The starting design is an 80-residue helical minibinder that lays its first two helices across loops and strands of its target, a PemK/MazF family toxin from a type II toxin-antitoxin system. All structures and binding changes here come from a computational model judging predicted interfaces, not from measurement.

Target sequence: MMKDGTTANQREIVLVPFPFSDLSTQKKRPALIISNNEFNKHSEDVICCMITSNPQVQESCVKITQKDLESGKLFYDSKIKPSRLFILNKRIIDKHLGFLSKEKSLLVQEEIKKLIFVD

Starting binder sequence: MSRDELFDELRKLMKRLQNRLLKRGIDSEEIDDLIMQAALYVVFPGGSSPETEKYVDKFMSLLDEEDREEYKEMLKKFAQ

Co-folded model of the target and the binder:
């Protein structure tokens, strides 16, 4: 049985409509799936970080280049914004672009942990 | 040209064009949207939304003739 765009794996870079309020006309953006695969398997949603090319990002970010992809191709040099988390329904994933390396994915996790650490 | 080489060229082109738009004083958040949609249009032209096409039109209008021709050539390369 073919999955209708429902593959949703940790470390995957996916193309999604954004913002999510009107899916048919929205521009598309890349996002990194950060939720673990146990969660992904049992949820209709995944947890993502936003990816940007913006050279003047002011908040903390994790830079990625083609060498940081385990598979797939980057279209442009990119930054992952750990502070820009969002929840996304799996069914609106438009395309599957590749996988970020485990090493860089761990850096993203560390940056998120810094933001959500309980004082 | 291999697919890998084609994507290497795309990344280099997008970086150059991003820098040119920055030098023209265009807002960096707007440049992010322009570059993103322009790159997506090269890779997935048949699946473009009306919003993506508006961004591509604006992106091309901001380029000089040489840069516009380079972008159009990239479109042709990916269509092959």
């Amino acid at each position: 049985m073919m999955k209708d765009g429902t593959t949703a794996n940790q470390r995957e870079i996916v193309l999604v409509p954004f913002p999510f309020s009107d899916l048919s006309t929205q521009k598309k953006r890349p996002a990194l799936i950060i939720s673990n695969n146990e969660f992904n398997k049992h949820s209709e949603d995944v947890i993502c970080c936003m990816i940007t090319s913006n050279p003047q990002v002011q908040e903390s970010c994790v830079k990625i280049t083609q060498k940081d992809l385990e598979s797939g191709k980057l279209f442009y040099d990119s930054k992952i914004k750990p502070s820009r988390l969002f929840i996304l329904n799996k069914r609106i994933i438009d395309k599957h672009l590749g996988f970020l390396s485990k090493e860089k994915s761990l850096l993203v996790q560390e940056e998120i942990k810094k933001l959500i650490f309980v004082d | 040209m291999s697919r890998d080489e084609l994507f290497d060229e795309l990344r280099k082109l997008m970086k150059r064009l991003q820098n040119r738009l920055l030098k023209r004083g265009i807002d960096s958040e707007e440049i992010d949207d322009l570059i993103m949609q322009a790159a997506l249009y090269v890779v997935f032209p048949g699946g473009s939304s009306p919003e993506t096409e508006k961004y591509v039109d604006k992106f091309m209008s901001l380029l000089d003739e040489e840069d516009r021709e380079e972008y159009k050539e990239m479109l042709k390369k990916f269509a092959q």

The binder's F7, L10, A39 and V43 gather around the target's F75, with the target's Y76 alongside. In a more polar patch, the binder's D32 pairs with the target's R29 and hydrogen-bonds to its T52, S53 and N54. Each mutant is made from, and compared with, the incumbent, meaning the best design so far.

How is the D32T mutant predicted to fare against the incumbent? It fares far worse. The model cannot place it reliably, so its contacts are unknown. Threonine is neutral and branched, and probably cannot replace this helix 2 aspartate's salt bridge to the target's R29 or its surrounding hydrogen bonds.

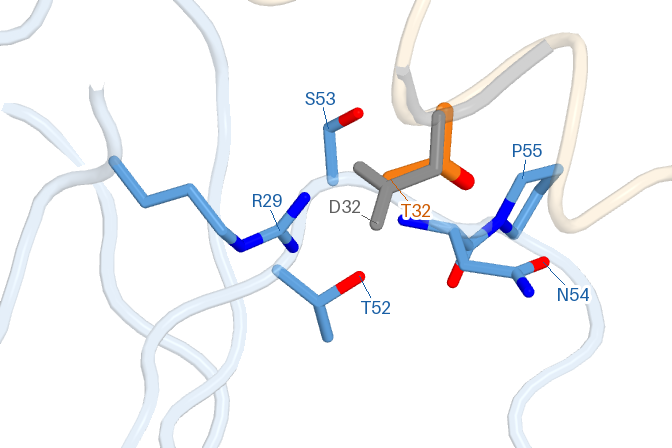
D32T is overlaid on the earlier pose near the target's R29, T52 and S53, with the old side chain gray, the new one orange and target residues blue. Each close-up shows one of several predicted models, with close polar atoms joined by dashes; the description keeps to bonds found in a majority of the models.

Do D4E and F7I weaken predicted binding? Yes, greatly. In the incumbent's helix 1, D4 pairs with the target's K73, while F7 rests against that lysine and the target's F75. The mutant has no dependable docking arrangement, and neither mutation can be blamed alone.

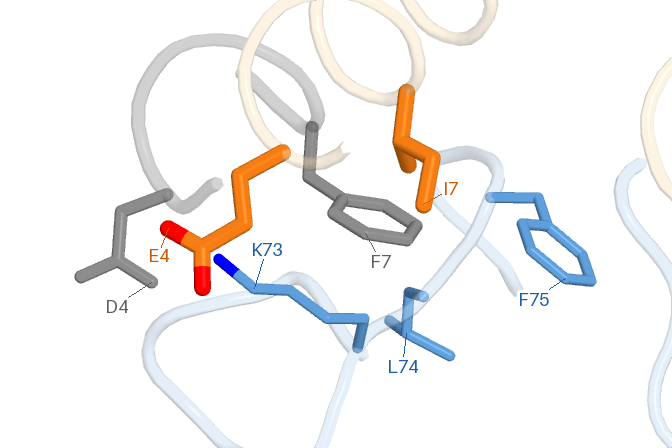
D4E and F7I are shown with the target's K73, L74 and F75.

What happens to modelled binding if we go with S28G and D32E? It is roughly unchanged, so the incumbent stays. In helix 2, glycine trades serine's hydrogen bonds to the target's N54 and Q56 for a backbone bond to Q56. Glutamate keeps the bridge to the target's R29 but loses some hydrogen bonding. The effects could be small or could cancel.

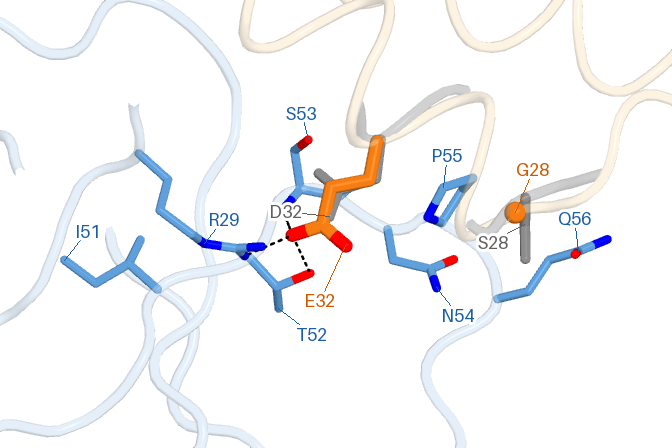
S28G and D32E appear beside the target's R29, N54 and Q56.

Are D32E and V43P expected to make a better binder? No, a worse one. Glutamate no longer hydrogen-bonds to the target's S53. Proline still meets the target's F75, but it lacks a backbone amide hydrogen and may strain helix 2. Either could contribute.

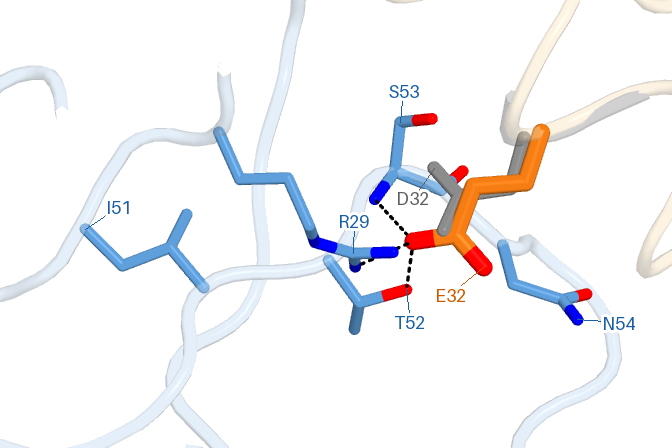
D32E is shown near the target's R29, T52 and S53.

How do D27S and V43Q affect the computed favourability of binding? It goes down sharply. Binder loop position 27 has no lasting target contact before or after, and glutamine touches the target's F75 as valine does. A polar amide may suit that aromatic surface poorly, though the loop mutation cannot be ruled out.

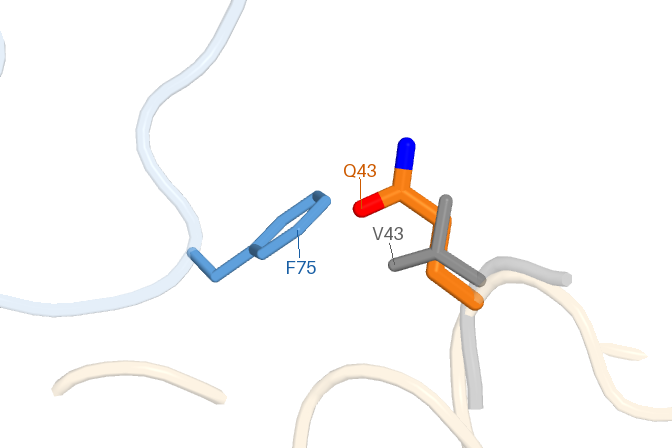
V43Q appears beside the target's F75.

Is the A39Q mutant a predicted improvement over the incumbent? No, it is a large step backward. Like alanine, this helix 2 glutamine lies against the target's F75 and Y76, and it adds a hydrogen bond to the F75 backbone. However, the binder's L10, R11 and D32 lose packing against the target's F75, L74 and T52, respectively. The larger side chain probably wedges a snug interface apart.

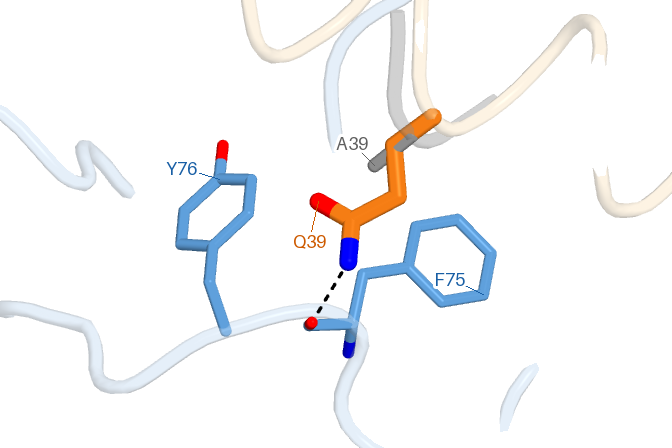
A39Q is shown with the target's F75 and Y76.

How does the mutant with L10A and A39V fare in the model? It fares worse. Valine keeps alanine's contacts with the target's F75 and Y76, but shortening L10 in the binder's helix 1 removes its contact with F75. Lost hydrophobic cover, crowding by valine, or both could be responsible.

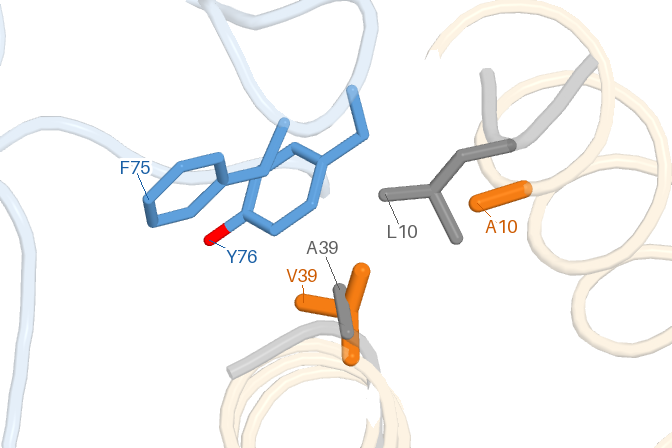
L10A and A39V appear with the target's F75 and Y76.

Do A39Q and L40I weaken computed binding? Yes, by a lot. Isoleucine retains leucine's contacts with the target's L15, K28 and F75. Glutamine again bonds to the target's backbone, while the binder's F7 and L10 come away from F75. The resemblance to A39Q alone suggests the same crowding.

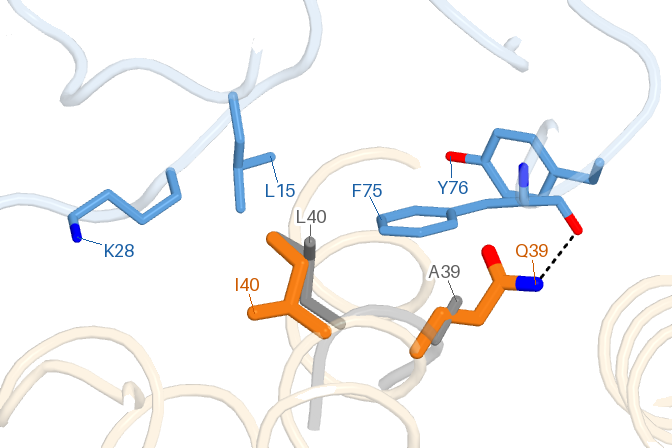
A39Q and L40I are shown among the target's L15, K28, F75 and Y76.

What happens to predicted binding with S28L and S49D? It improves, and this mutant becomes the incumbent. Leucine gives up serine's hydrogen bonds but stays against the target's Q56. In a binder loop, aspartate exchanges a hydrogen bond to the target's Q26 backbone for a salt bridge with its K28. An acid plausibly suits this lysine-bearing stretch, though neither mutation is tested alone.

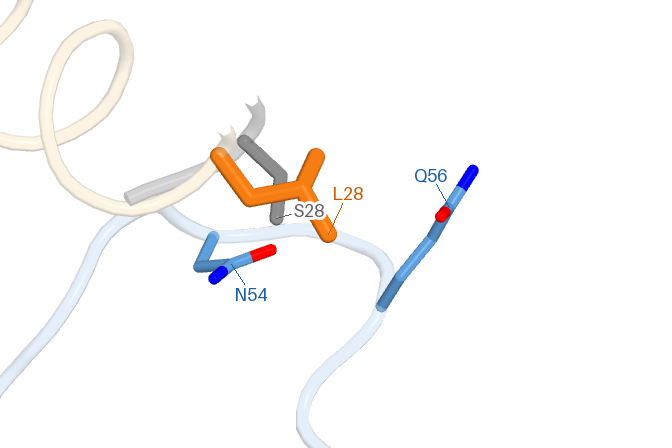
S28L appears beside the target's N54 and Q56.

Do M36L and F44L make a better binder in the model? No, a worse one. In helix 2, leucine preserves methionine's contacts with the target's R29, P30 and Y76. At binder loop position 44, leucine reaches the target's K95 but not its F75 or L97, hinting that the broad phenylalanine ring matters.

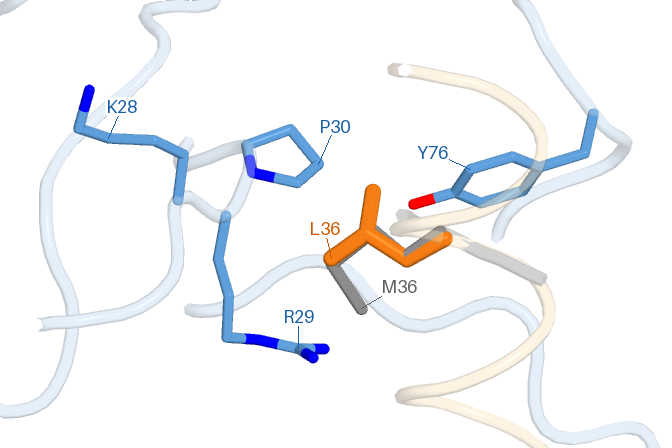
M36L is shown with the target's R29, P30 and Y76.

How does D32E alone affect the predicted favourability of binding? It goes down. Glutamate keeps the salt bridge to the target's R29 and the hydrogen bond to its T52, but loses the bonds to its S53 side chain and backbone. With charge unchanged, the extra length is the likely misfit.

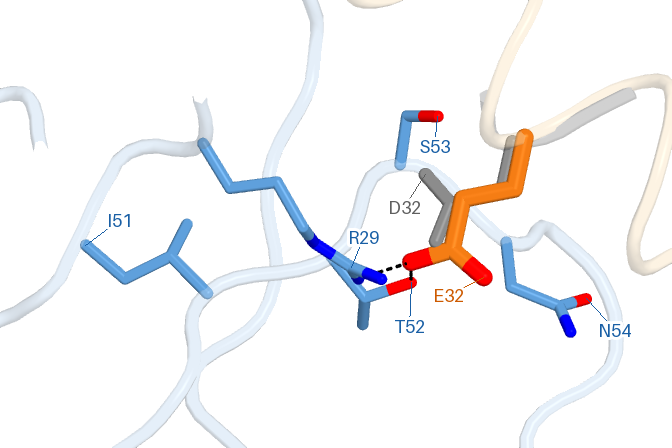
D32E appears near the target's R29, T52 and S53.

Is the mutant with D32E and L40V a modelled improvement? No, it is a big step backward. Glutamate again lets go of the target's S53, and the shorter valine no longer reaches its K28. The drop exceeds that for D32E alone, suggesting that leucine's reach is useful in this setting.

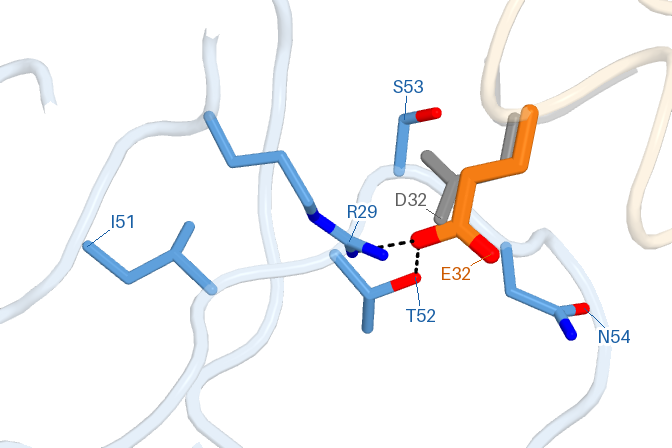
D32E is drawn with the target's R29, T52 and S53.

How is the mutant with D32E and Q37A expected to fare? It fares worse. The bonds to the target's S53 vanish again, and alanine cannot make the helix 2 glutamine's hydrogen bond to the target's K28 backbone. Since D32E alone also falls behind, the cost of Q37A is unclear.

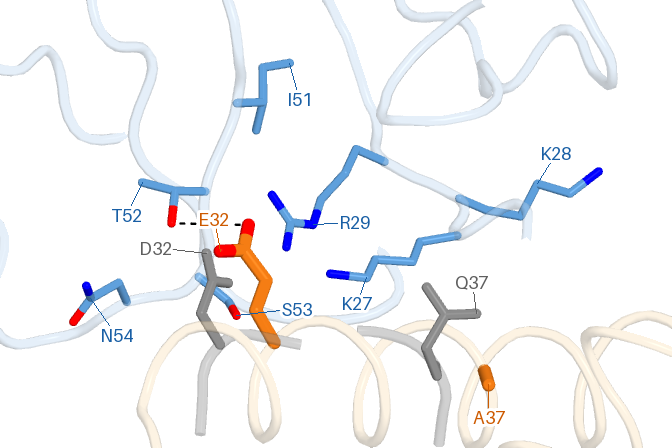
D32E and Q37A are shown with the target's K28, R29 and S53.

Does L28G weaken predicted binding? No, it strengthens it, giving a new incumbent. Leucine only leans on the target's Q56, whereas glycine forms a backbone hydrogen bond to it. The binder's L22, E29 and I31 also gain contacts with the target's Q56, N54 and P55, respectively. Despite hydrogen bonds lost elsewhere, removing the side chain seems to let this target loop settle closer.

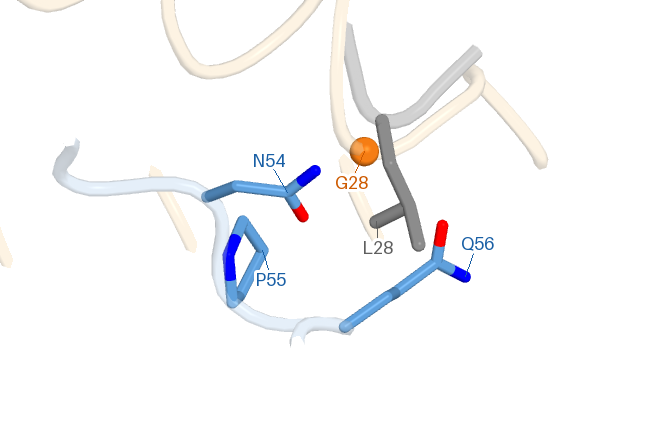
L28G appears beside the target's N54, P55 and Q56.

What happens to computed binding with M14F and M36I? It improves, and both mutations are carried forward. In helix 1, phenylalanine takes over methionine's contact with the target's Y76. Isoleucine keeps the target's R29, P30 and Y76 as neighbours while giving up its K27 and K28. The contacts do not explain the gain, though stiffer side chains may fit better around the tyrosine.

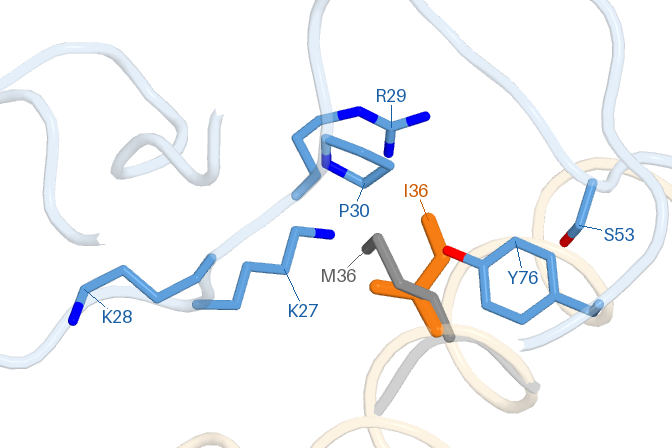
M36I is shown with the target's R29, P30 and Y76.

Are G28E and E51P predicted to make a better binder? No, a much worse one. Glutamate touches the target's Q56 without glycine's backbone bond, and the binder's I31 parts from the target's P55. Proline keeps contact with the target's Q26, loses its K27, and may disturb the binder's helix 3. The two effects cannot be separated.

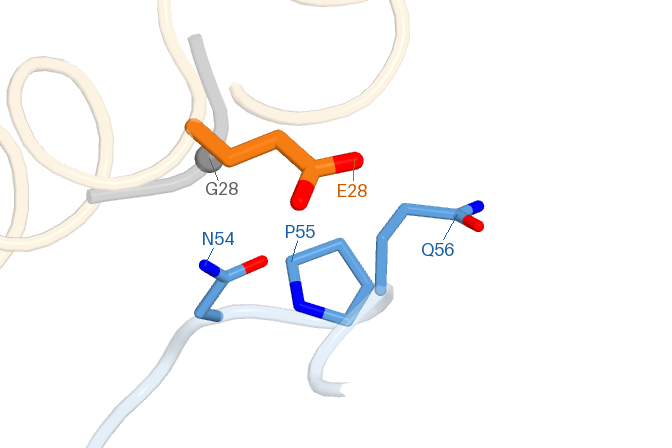
G28E appears near the target's N54, P55 and Q56.

How do D32E and V43Q affect the modelled favourability of binding? It falls steeply. Glutamate holds the target's R29, T52 and S53 backbone but loses the bond to the S53 side chain. Glutamine again sets a polar group by the target's F75. Both may be costly.

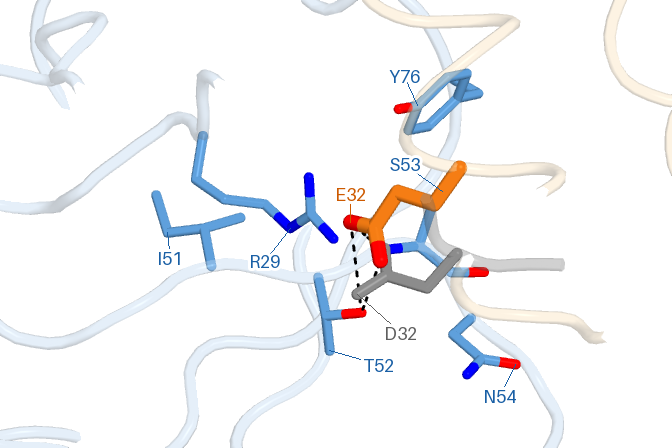
D32E is shown among the target's R29, T52, S53 and Y76.

Is the mutant with F7Y and L10M a predicted improvement? No, it is on par and is not kept. Both helix 1 replacements stay against the target's F75, and tyrosine still meets its K73, as fits conservative substitutions. The binder's K15 gains a salt bridge to the target's D77, while the binder's E51 loses touch with the target's K27.

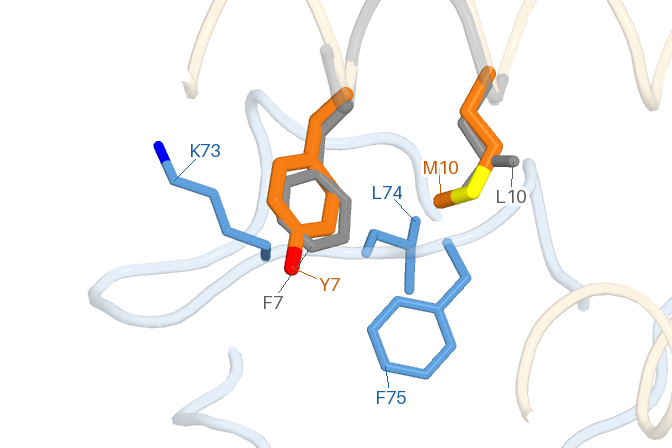
F7Y and L10M appear with the target's K73, L74 and F75.

The best design overall carries M14F, S28G, M36I and S49D. It is predicted to bind far better than the starting design, with a confidently modelled interface.

Final binder sequence: MSRDELFDELRKLFKRLQNRLLKRGIDGEEIDDLIIQAALYVVFPGGSDPETEKYVDKFMSLLDEEDREEYKEMLKKFAQ

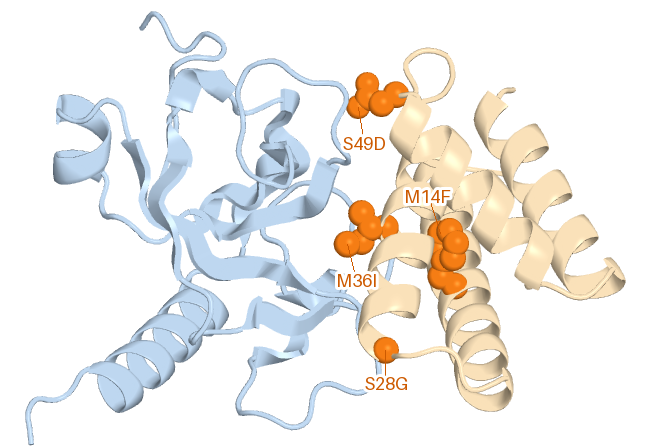
The final complex shows the target in pale blue and the binder in pale orange, with side chains that differ from the start as orange spheres.

The predictions favor a close, largely hydrophobic cradle for the target's F75 and Y76. On the binder, that means aromatic rings at 7, 14 and 44, nonpolar side chains at 10, 36 and 43, a small alanine at 39, and leucine next door at 40. Apart from position 39, these preferences rest on paired mutations and are less certain.

On the polar side, they favor aspartate at binder position 32 for the target's R29, T52 and S53, and glycine at binder position 28 beside the target's Q56. An acid at binder position 49, facing the target's K28, may also help. The changes to avoid are lengthening or neutralizing the binder's D32, putting bulk at 39, and probably trimming the cradle or introducing glutamine at 43 or proline at 43 or 51.